# A minibinder against a cysteine dioxygenase family protein

The surface covered by the binder was a patch of loops and neighbouring strands, with a mixture of aromatic, aliphatic and polar side chains. It belonged to a cysteine dioxygenase family protein from Alcaligenaceae. The binder, a 69-residue minibinder, met it chiefly through its third helix and the loop leading into that helix.

Target sequence: MIEIGNEDVETSSLLRGLVERVEAACMGAVASLPAEVGGALIECSAAGSLLRPEHRIGSASSYTRHILHADPKGRFAIVALVWQPGQYTLVHGHYTWCAYCVVQGSLQEEQYAYDRVTQQAQLTRTVDRSVGACGYGHGGTEQIHRLGNGGNEPAVSIHIYGVDGERVSTHVNRLVKAA

Starting binder sequence: RLGLANINFKDKSDLLKALDKFPDEEISPEQKKKVKEYKKRLQQVETDDEFQALAQKVRDLAREVDEER

Predicted starting complex, target first:
């Protein structure tokens, strides 16, 4: 007999609901896909926890990825990222559409614009992302940023990428040279 | 002492500079091979995830070297 607690059932149900909404968005218009996924992520995160306790465990060395769901058809993956204080990405764009939402703590997002002449990214804005804050984009040069935890407490975000689950670590966060 | 075990590297150039700080005369042949391997892998890094994985290997190696001294 498998024993499942009430929080586990609720978390599983919320994640399944999110998966269904992302599946539906993938069948719709490409132009609206990242925004629809971002909206679904915000709404589902606000309704309760999408994460089990083990998905909030990080590492002292770098931010940590936990796969929550990989689409059997390879259209998207849902991933939790855990950021200890001081853990940041490099400046990167994305090979594919993506969306993310902060669900614990806060993140700092440095946003960049791509200069095709110099082939470098220029910092344009820094945004503090508290719980419920979301970012999304179509990929390419549309969403170039550096994310990190500039605070003193752990942070957790949920990311949805338009890739097969086996490609999350290799086909999403393309490094971009910054000025 | 290298002092690299907890450093957040800002870009590829920063990580390459850290790799160049390993003291060839004071580390083992195995450690020298790792430094050369990591420099070669750094040239091939295209994603943040690849960079972070390599950066961690460099931090681990630096910790190993610092603890042996």
């Amino acid at each position: 007999m498998i024993e499942i607690g009430n929080e586990d059932v609720e978390t599983s149900s919320l994640l399944r609901g999110l998966v269904e909404r992302v599946e539906a968005a993938c069948m719709g218009a490409v132009a609206s896909l990242p925004a629809e996924v971002g909206g679904a992520l915000i709404e589902c995160s606000a309704a309760g926890s999408l994460l089990r306790p083990e998905h909030r465990i990080g590492s002292a060395s770098s931010y940590t990825r936990h796969i929550l769901h990989a689409d059997p058809k390879g259209r998207f993956a849902i991933v939790a990222l855990v950021w200890q204080p001081g853990q940041y990405t490099l400046v990167h764009g994305h090979y594919t559409w993506c969306a993310y939402c902060v669900v614990q703590g806060s993140l700092q997002e440095e946003q960049y614009a791509y200069d095709r002449v110099t082939q470098q990214a220029q910092l344009t804005r820094t945004v503090d992302r508290s719980v419920g804050a979301c970012g999304y984009g179509h990929g390419g040069t549309e969403q170039i940023h550096r994310l990190g935890n500039g605070g003193n407490e752990p942070a957790v975000s949920i990311h949805i990428y338009g890739v097969d689950g086996e490609r999350v670590s290799t086909h999403v966060n393309r490094l971009v040279k910054a000025a | 002492r290298l002092g690299l075990a907890n450093i957040n590297f800002k870009d590829k150039s920063d990580l390459l500079k850290a790799l160049d700080k390993f003291p060839d005369e004071e580390i083992s042949p195995e450690q020298k091979k790792k430094v050369k391997e990591y420099k070669k892998r750094l040239q091939q890094v295209e994603t943040d995830d690849e960079f972070q994985a390599l950066a961690q290997k460099v931090r681990d190696l630096a910790r190993e070297v610092d603890e042996e001294r």

All structures and binding effects here were computed rather than measured, and may be mistaken. Each step mutated the parent sequence, meaning the best design up to that point.

## The start of helix 3 and its approach loop

In step 1, once E46Y, D49K and Q52V were made, the binder was predicted to grip the target far more loosely than the starting design did. In that design, binder loop residue E46 made a backbone hydrogen bond with target L175. On helix 3, D49 formed a salt bridge with target R65 and lay against target S169, while Q52 rested on target Y63 and hydrogen-bonded to the backbone of target Y88. The variant could not be placed reliably. A lysine facing an arginine suggested charge repulsion, but the mutations were not tested separately, and all were discarded.

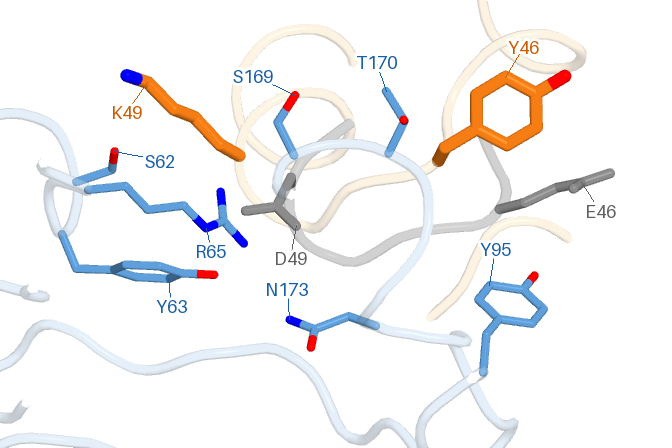
E46Y and D49K are shown near target Y63, R65, Y95 and N173, with old side chains in gray, new ones in orange and target residues in blue. Dashes in these pictures mark polar contacts in a single prediction; the text goes by what most predictions agree on, which may be fewer bonds.

As for D49S, in step 2, the binder ended up binding far worse in the prediction. No dependable bound arrangement emerged. Serine is short and neutral, so losing the salt bridge to target R65 was the likely cause. The aspartate stayed.

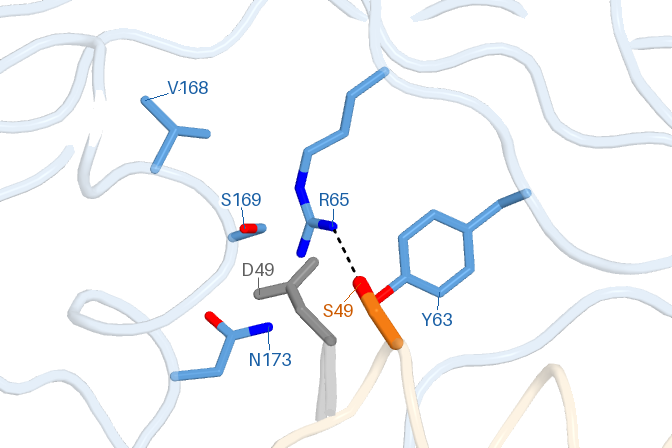
D49S is shown with target Y63, R65, V168, S169 and N173.

Per the model, E50I in step 3 probably enhanced recognition of the target. The glutamate, on helix 3, had no lasting partner, whereas isoleucine settled against target T170. The neighbouring binder residue D49 also gained packing against target R65 and a hydrogen bond to target N173. Threonine offers a methyl group as well as a hydroxyl, so a nonpolar side chain may have suited it and steadied this turn of the helix. E50I entered the parent sequence.

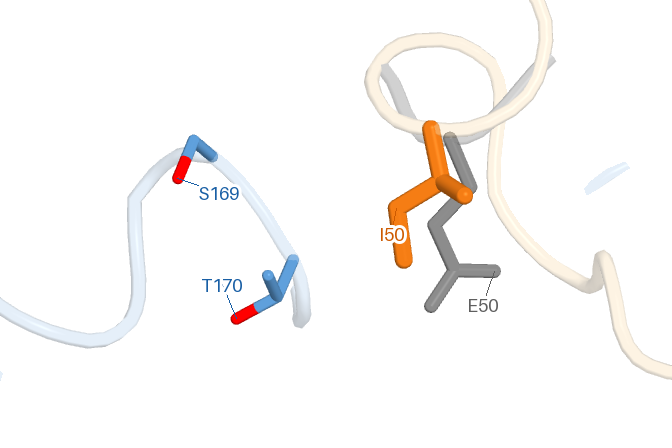
E50I is shown beside target S169 and T170.

Once E46Q, D48Q and F51L were made in step 4, the computed grip was far looser than that of the parent sequence. Binder D48, at the start of helix 3, had hydrogen-bonded to target Y63 and the backbone of target L90, pressed against target T89, and joined its own backbone to that of target N173. Binder F51 had covered target L90, and binder E46 had held the backbone of target L175. With no trustworthy placement for the variant, disruption around D48 was only one plausible explanation. None of the mutations was kept.

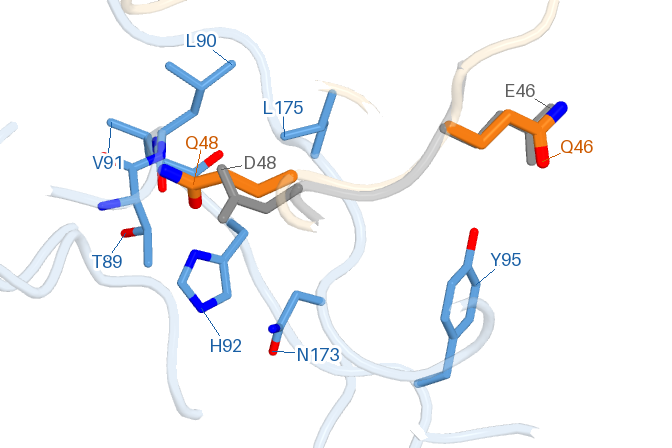
D48Q and E46Q, laid onto the earlier design's pose, are shown near target T89, L90, Y95, N173 and L175.

As for I50Y, in step 5, the binder was expected to bind about as well as before. Tyrosine lay against target T170 as isoleucine had. Binder D48 gained packing against target Y63, but binder T47 left target T170, and binder D49 lost its packing against target R65 and its hydrogen bond to target N173. The position seemed to accept either aliphatic or aromatic surface, with no net benefit from the larger ring. Isoleucine was retained.

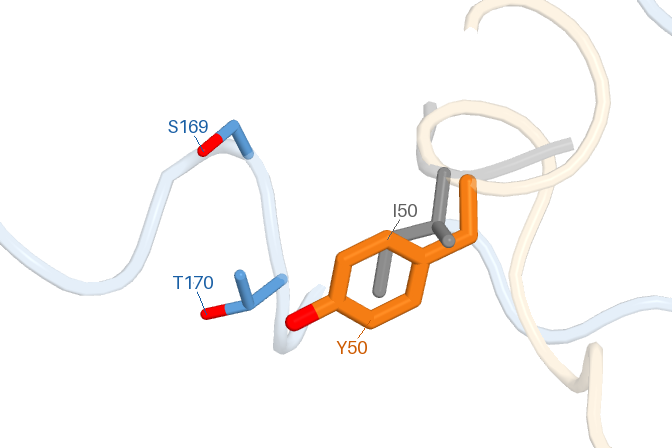
I50Y is shown beside target S169 and T170.

Per the model, D49N in step 6 probably impaired recognition severely. In the parent sequence, the aspartate combined its salt bridge to target R65 with hydrogen bonds to target Y63 and N173. Asparagine has nearly the same shape and can still hydrogen-bond, yet the variant found no convincing position on the target. Together with the serine result, this pointed to the negative charge as the important property, and D49 remained.

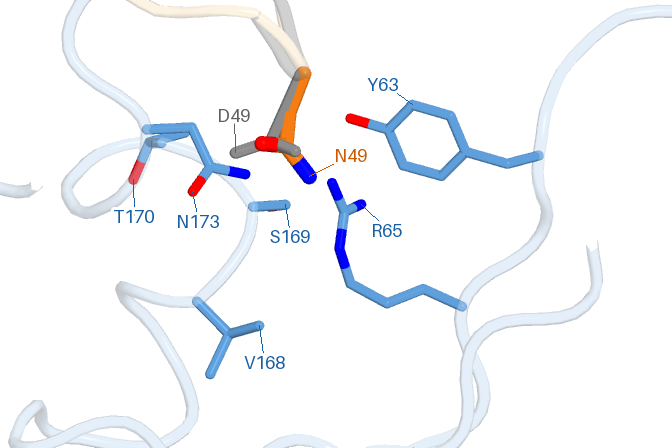
D49N, laid onto the earlier design's pose, is shown with target Y63, R65, S169 and N173.

Once D48E was made in step 7, the modelled binder held the target more loosely than the parent sequence did. Glutamate kept the hydrogen bond to the backbone of target L90 and still bonded to target N173, though no longer backbone to backbone. It touched target Y63 without hydrogen-bonding to it. The binder shifted, bringing its N8 to target Y88 and R146 and its K10 to the backbone of target V91. In exchange, binder E46 lost its bond to target L175, and binder T47 and D49 lost packing against target N173 and R65, respectively. The extra methylene apparently could not fit without moving the binder, and the mutation was dropped.

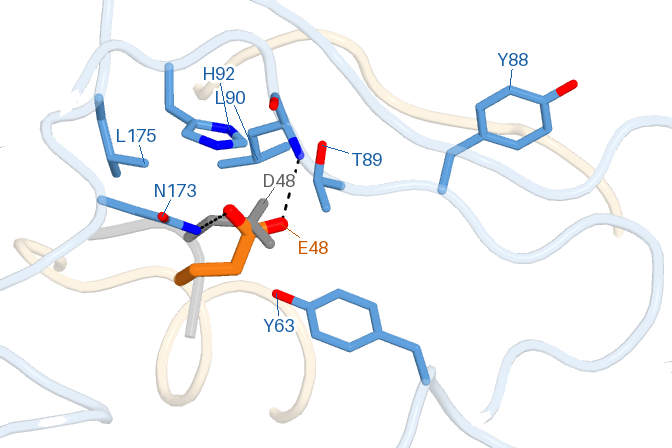
D48E is shown among target Y63, T89, L90, N173 and L175.

As for K10P and I50E, in step 8, the binder ended up with worse predicted binding. At binder loop position 10, lysine and proline both merely grazed target L90. Restoring glutamate at binder position 50 removed its contact with target T170; binder T47 also left that threonine, and binder D49 lost packing against target R65. This resembled step 3 in reverse, although a contribution from the proline could not be excluded. The parent sequence was unchanged.

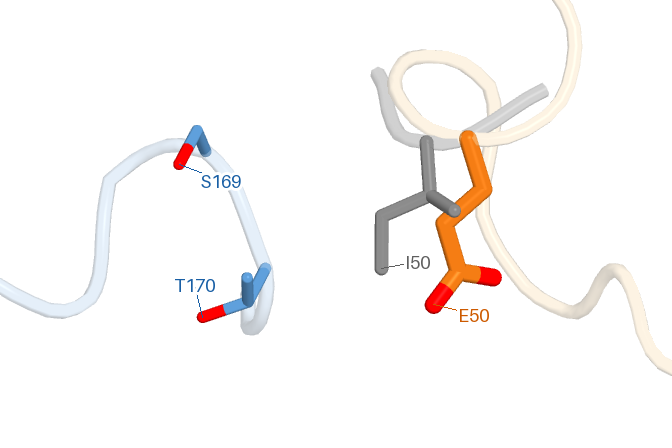
I50E is shown beside target S169 and T170.

Per the model, D48N in step 9 probably did great harm to recognition. The variant had no well-defined bound position and was set aside. Asparagine removes the charge and turns an accepting oxygen into a hydrogen-bond donor, which may have suited neither the hydroxyl of target Y63 nor the backbone of target L90. Since glutamate had cost less, charge appeared to matter most here, with length also important.

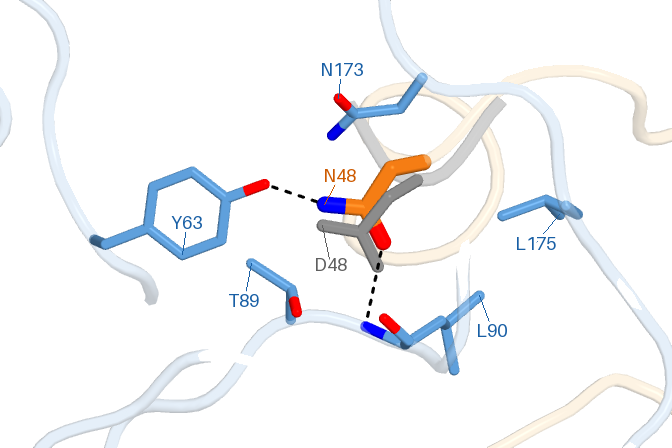
D48N is shown with target Y63, T89, L90, N173 and L175.

## The loops before helices 1 and 3

Once F9L and K10Y were made in step 10, the binder was predicted to grip more tightly than the parent sequence. Both old residues, in the loop before helix 1, had only brushed target L90. Now binder L9 made a backbone hydrogen bond to target R146, while binder Y10 paired its backbone with that of target V91 and lay against target V91 and R146. Nearby, binder D11 gained a salt bridge with target K177 and a hydrogen bond to the backbone of target A178.

An aromatic ring can cover both a valine and the flat end of an arginine, which may have helped seat the loop, but neither mutation was tested alone. The gains apparently outweighed the loss of hydrogen bonds from binder N8 to target G86 and binder D49 to target N173, and of packing between binder I50 and target T170. Both mutations were carried forward.

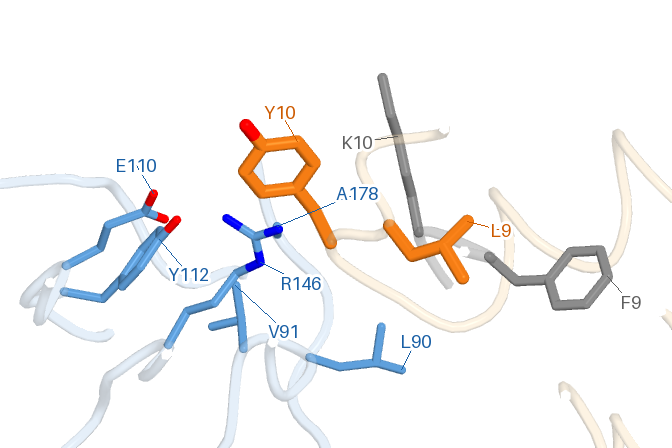
K10Y and F9L are shown near target L90, V91, R146 and A178.

As for E46R, in step 11, the binder ended up binding better in the model. This loop residue kept its backbone bond with target L175, and the arginine added a hydrogen bond to target Y95, plausibly through its long reach and donor-rich tip. Binder T47 gained a hydrogen bond to the backbone of target S169, while binder D49 and I50 recovered their contacts with target N173 and T170, respectively. E46R joined the parent sequence.

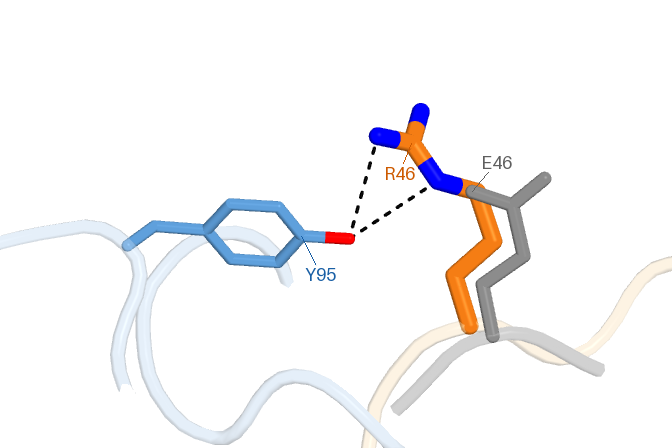
E46R is shown with target Y95.

## Along helix 3 and across the binding face

Per the model, L9Q, I50Q and Q52M in step 12 probably weakened recognition greatly. Binder L9 had bonded to target R146 through its backbone, which glutamine could in principle also do. I50Q, however, made the partner of target T170 polar, and Q52M removed an amide suited to bonding with the backbone of target Y88. Without a reliable complex, these possibilities could not be distinguished. The mutations were rejected.

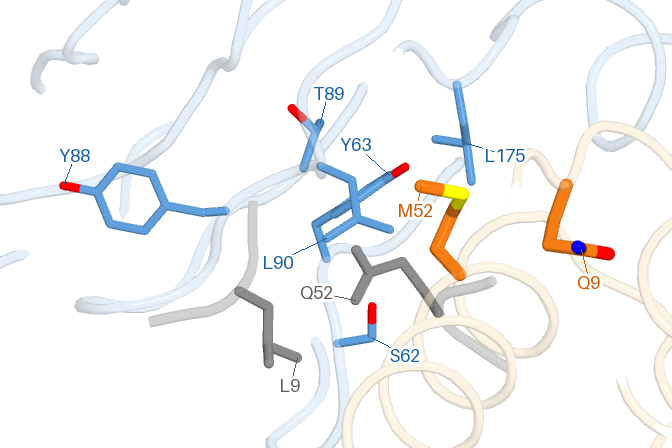
Q52M and L9Q are shown near target Y63, Y88, L90 and L175.

Once Q56V was made in step 13, the expected grip was far looser than that of the parent sequence. Binder Q56, farther along helix 3, had hydrogen-bonded to target S61 in the starting design and by now simply rested against it. The variant could not be positioned with any certainty. Valine is shorter and less favorable in a helix, but so modest a contact did not explain so large a loss. The parent sequence kept its glutamine.

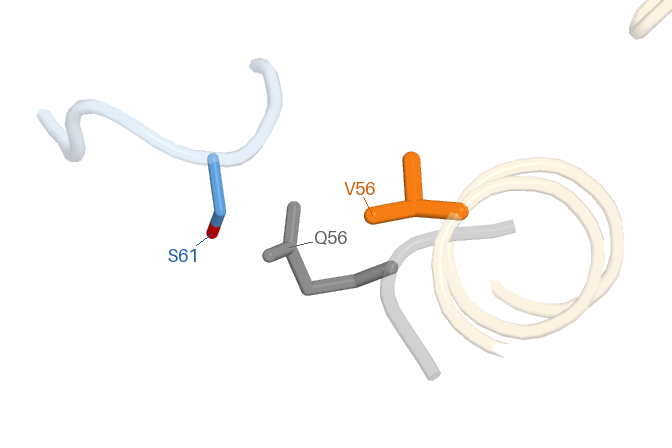
Q56V is shown beside target S61.

As for Y10P, F51L and R59H, in step 14, predicted binding ended up far worse. No credible complex emerged, and each mutation threatened a contact. Proline at binder position 10 lacked both the backbone NH available to target V91 and the aromatic ring that had covered target V91 and R146. Leucine offered target L90 less surface than phenylalanine, and histidine may have been too short to replace the arginine's hydrogen bond to the backbone of target S61. Their separate effects were unknown, and none was adopted.

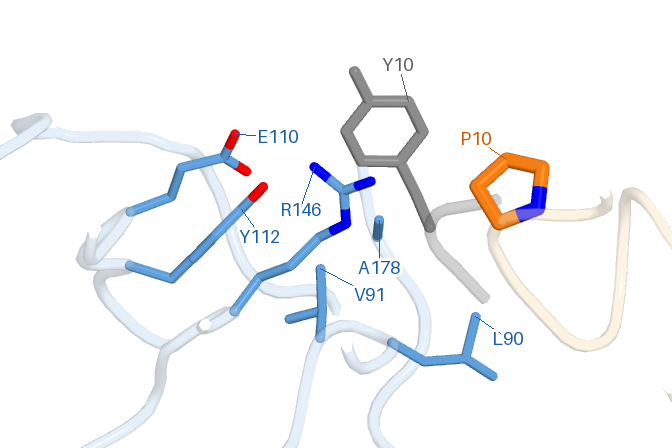
Y10P, laid onto the earlier design's pose, is shown near target L90, V91, R146 and A178.

Per the model, D20N, Q56V and D66E in step 15 probably improved recognition. Valine lay against target S61 as glutamine had. Binder positions 20, in helix 1, and 66, in helix 3, had no persistent contact with the target before or after, and binder D48 lost its packing against target Y63 while keeping the hydrogen bond. The contacts did not explain the gain. Since Q56V alone had fared so poorly, one or both of the other mutations may have acted indirectly through the binder's fold. All three passed into the parent sequence.

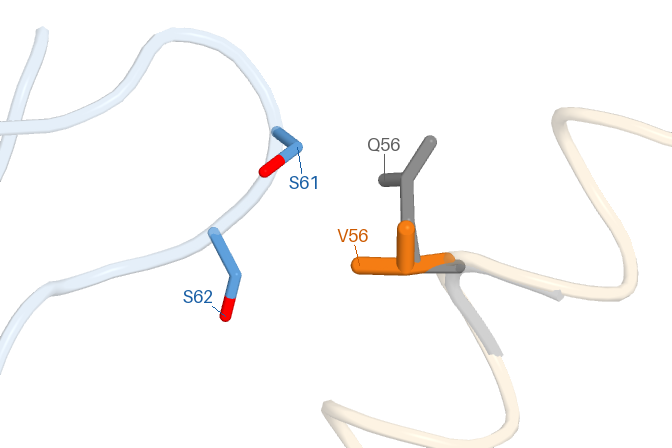
Q56V is shown with target S61 and S62.

Once D48P was made in step 16, the binder was computed to hold the target far more loosely than the parent sequence did. It could not be placed dependably. Proline has neither a carboxylate nor a backbone NH, so it probably dismantled the hydrogen bonding to target Y63, L90 and N173. The aspartate was kept.

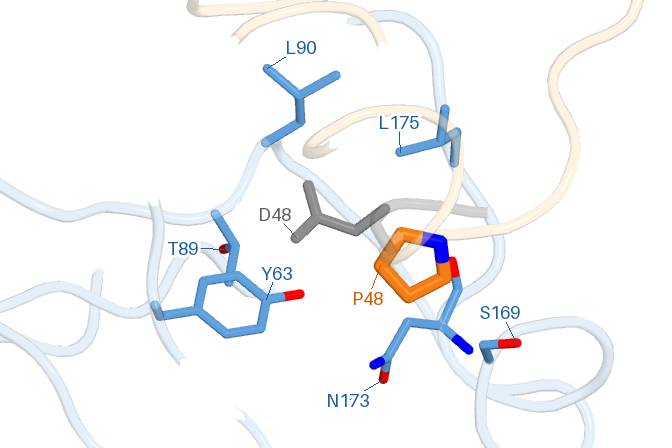
D48P, laid onto the earlier design's pose, is shown with target Y63, T89, L90 and N173.

## The interface as a whole

The best design came from step 15 and was predicted to bind far better than the start, with a confidently modelled interface. It carried F9L, K10Y, D20N, E46R, E50I, Q56V and D66E.

Final binder sequence: RLGLANINLYDKSDLLKALNKFPDEEISPEQKKKVKEYKKRLQQVRTDDIFQALAVKVRDLAREVEEER

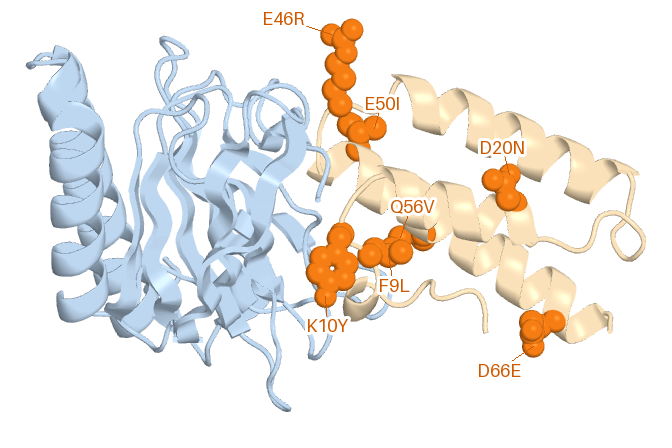
The whole final complex is shown with the target in pale blue, the binder in pale orange and the side chains that differ from the start as orange spheres.

Above all, the predictions favored adjacent aspartates at the start of helix 3: binder D48 fitted among target Y63, T89, L90 and N173, and binder D49 paired with target R65. Beside them, they favored a hydrophobic side chain at binder position 50 against target T170, with isoleucine and tyrosine about equal. Arginine was preferred to glutamate at binder position 46, although the final complex retained only its backbone bond to target L175. In the loop before helix 1, leucine and tyrosine at positions 9 and 10 were favored as a pair, supplying backbone hydrogen bonds and an aromatic face to target V91 and R146.

The aromatic F51 and the hydrogen-bonding Q52 and R59 of the binder seemed prudent to keep, though they were only ever mutated alongside other residues. The predictions argued against neutralizing either aspartate, lengthening D48 or replacing it with proline, returning glutamate to binder position 50, and introducing Q56V on its own.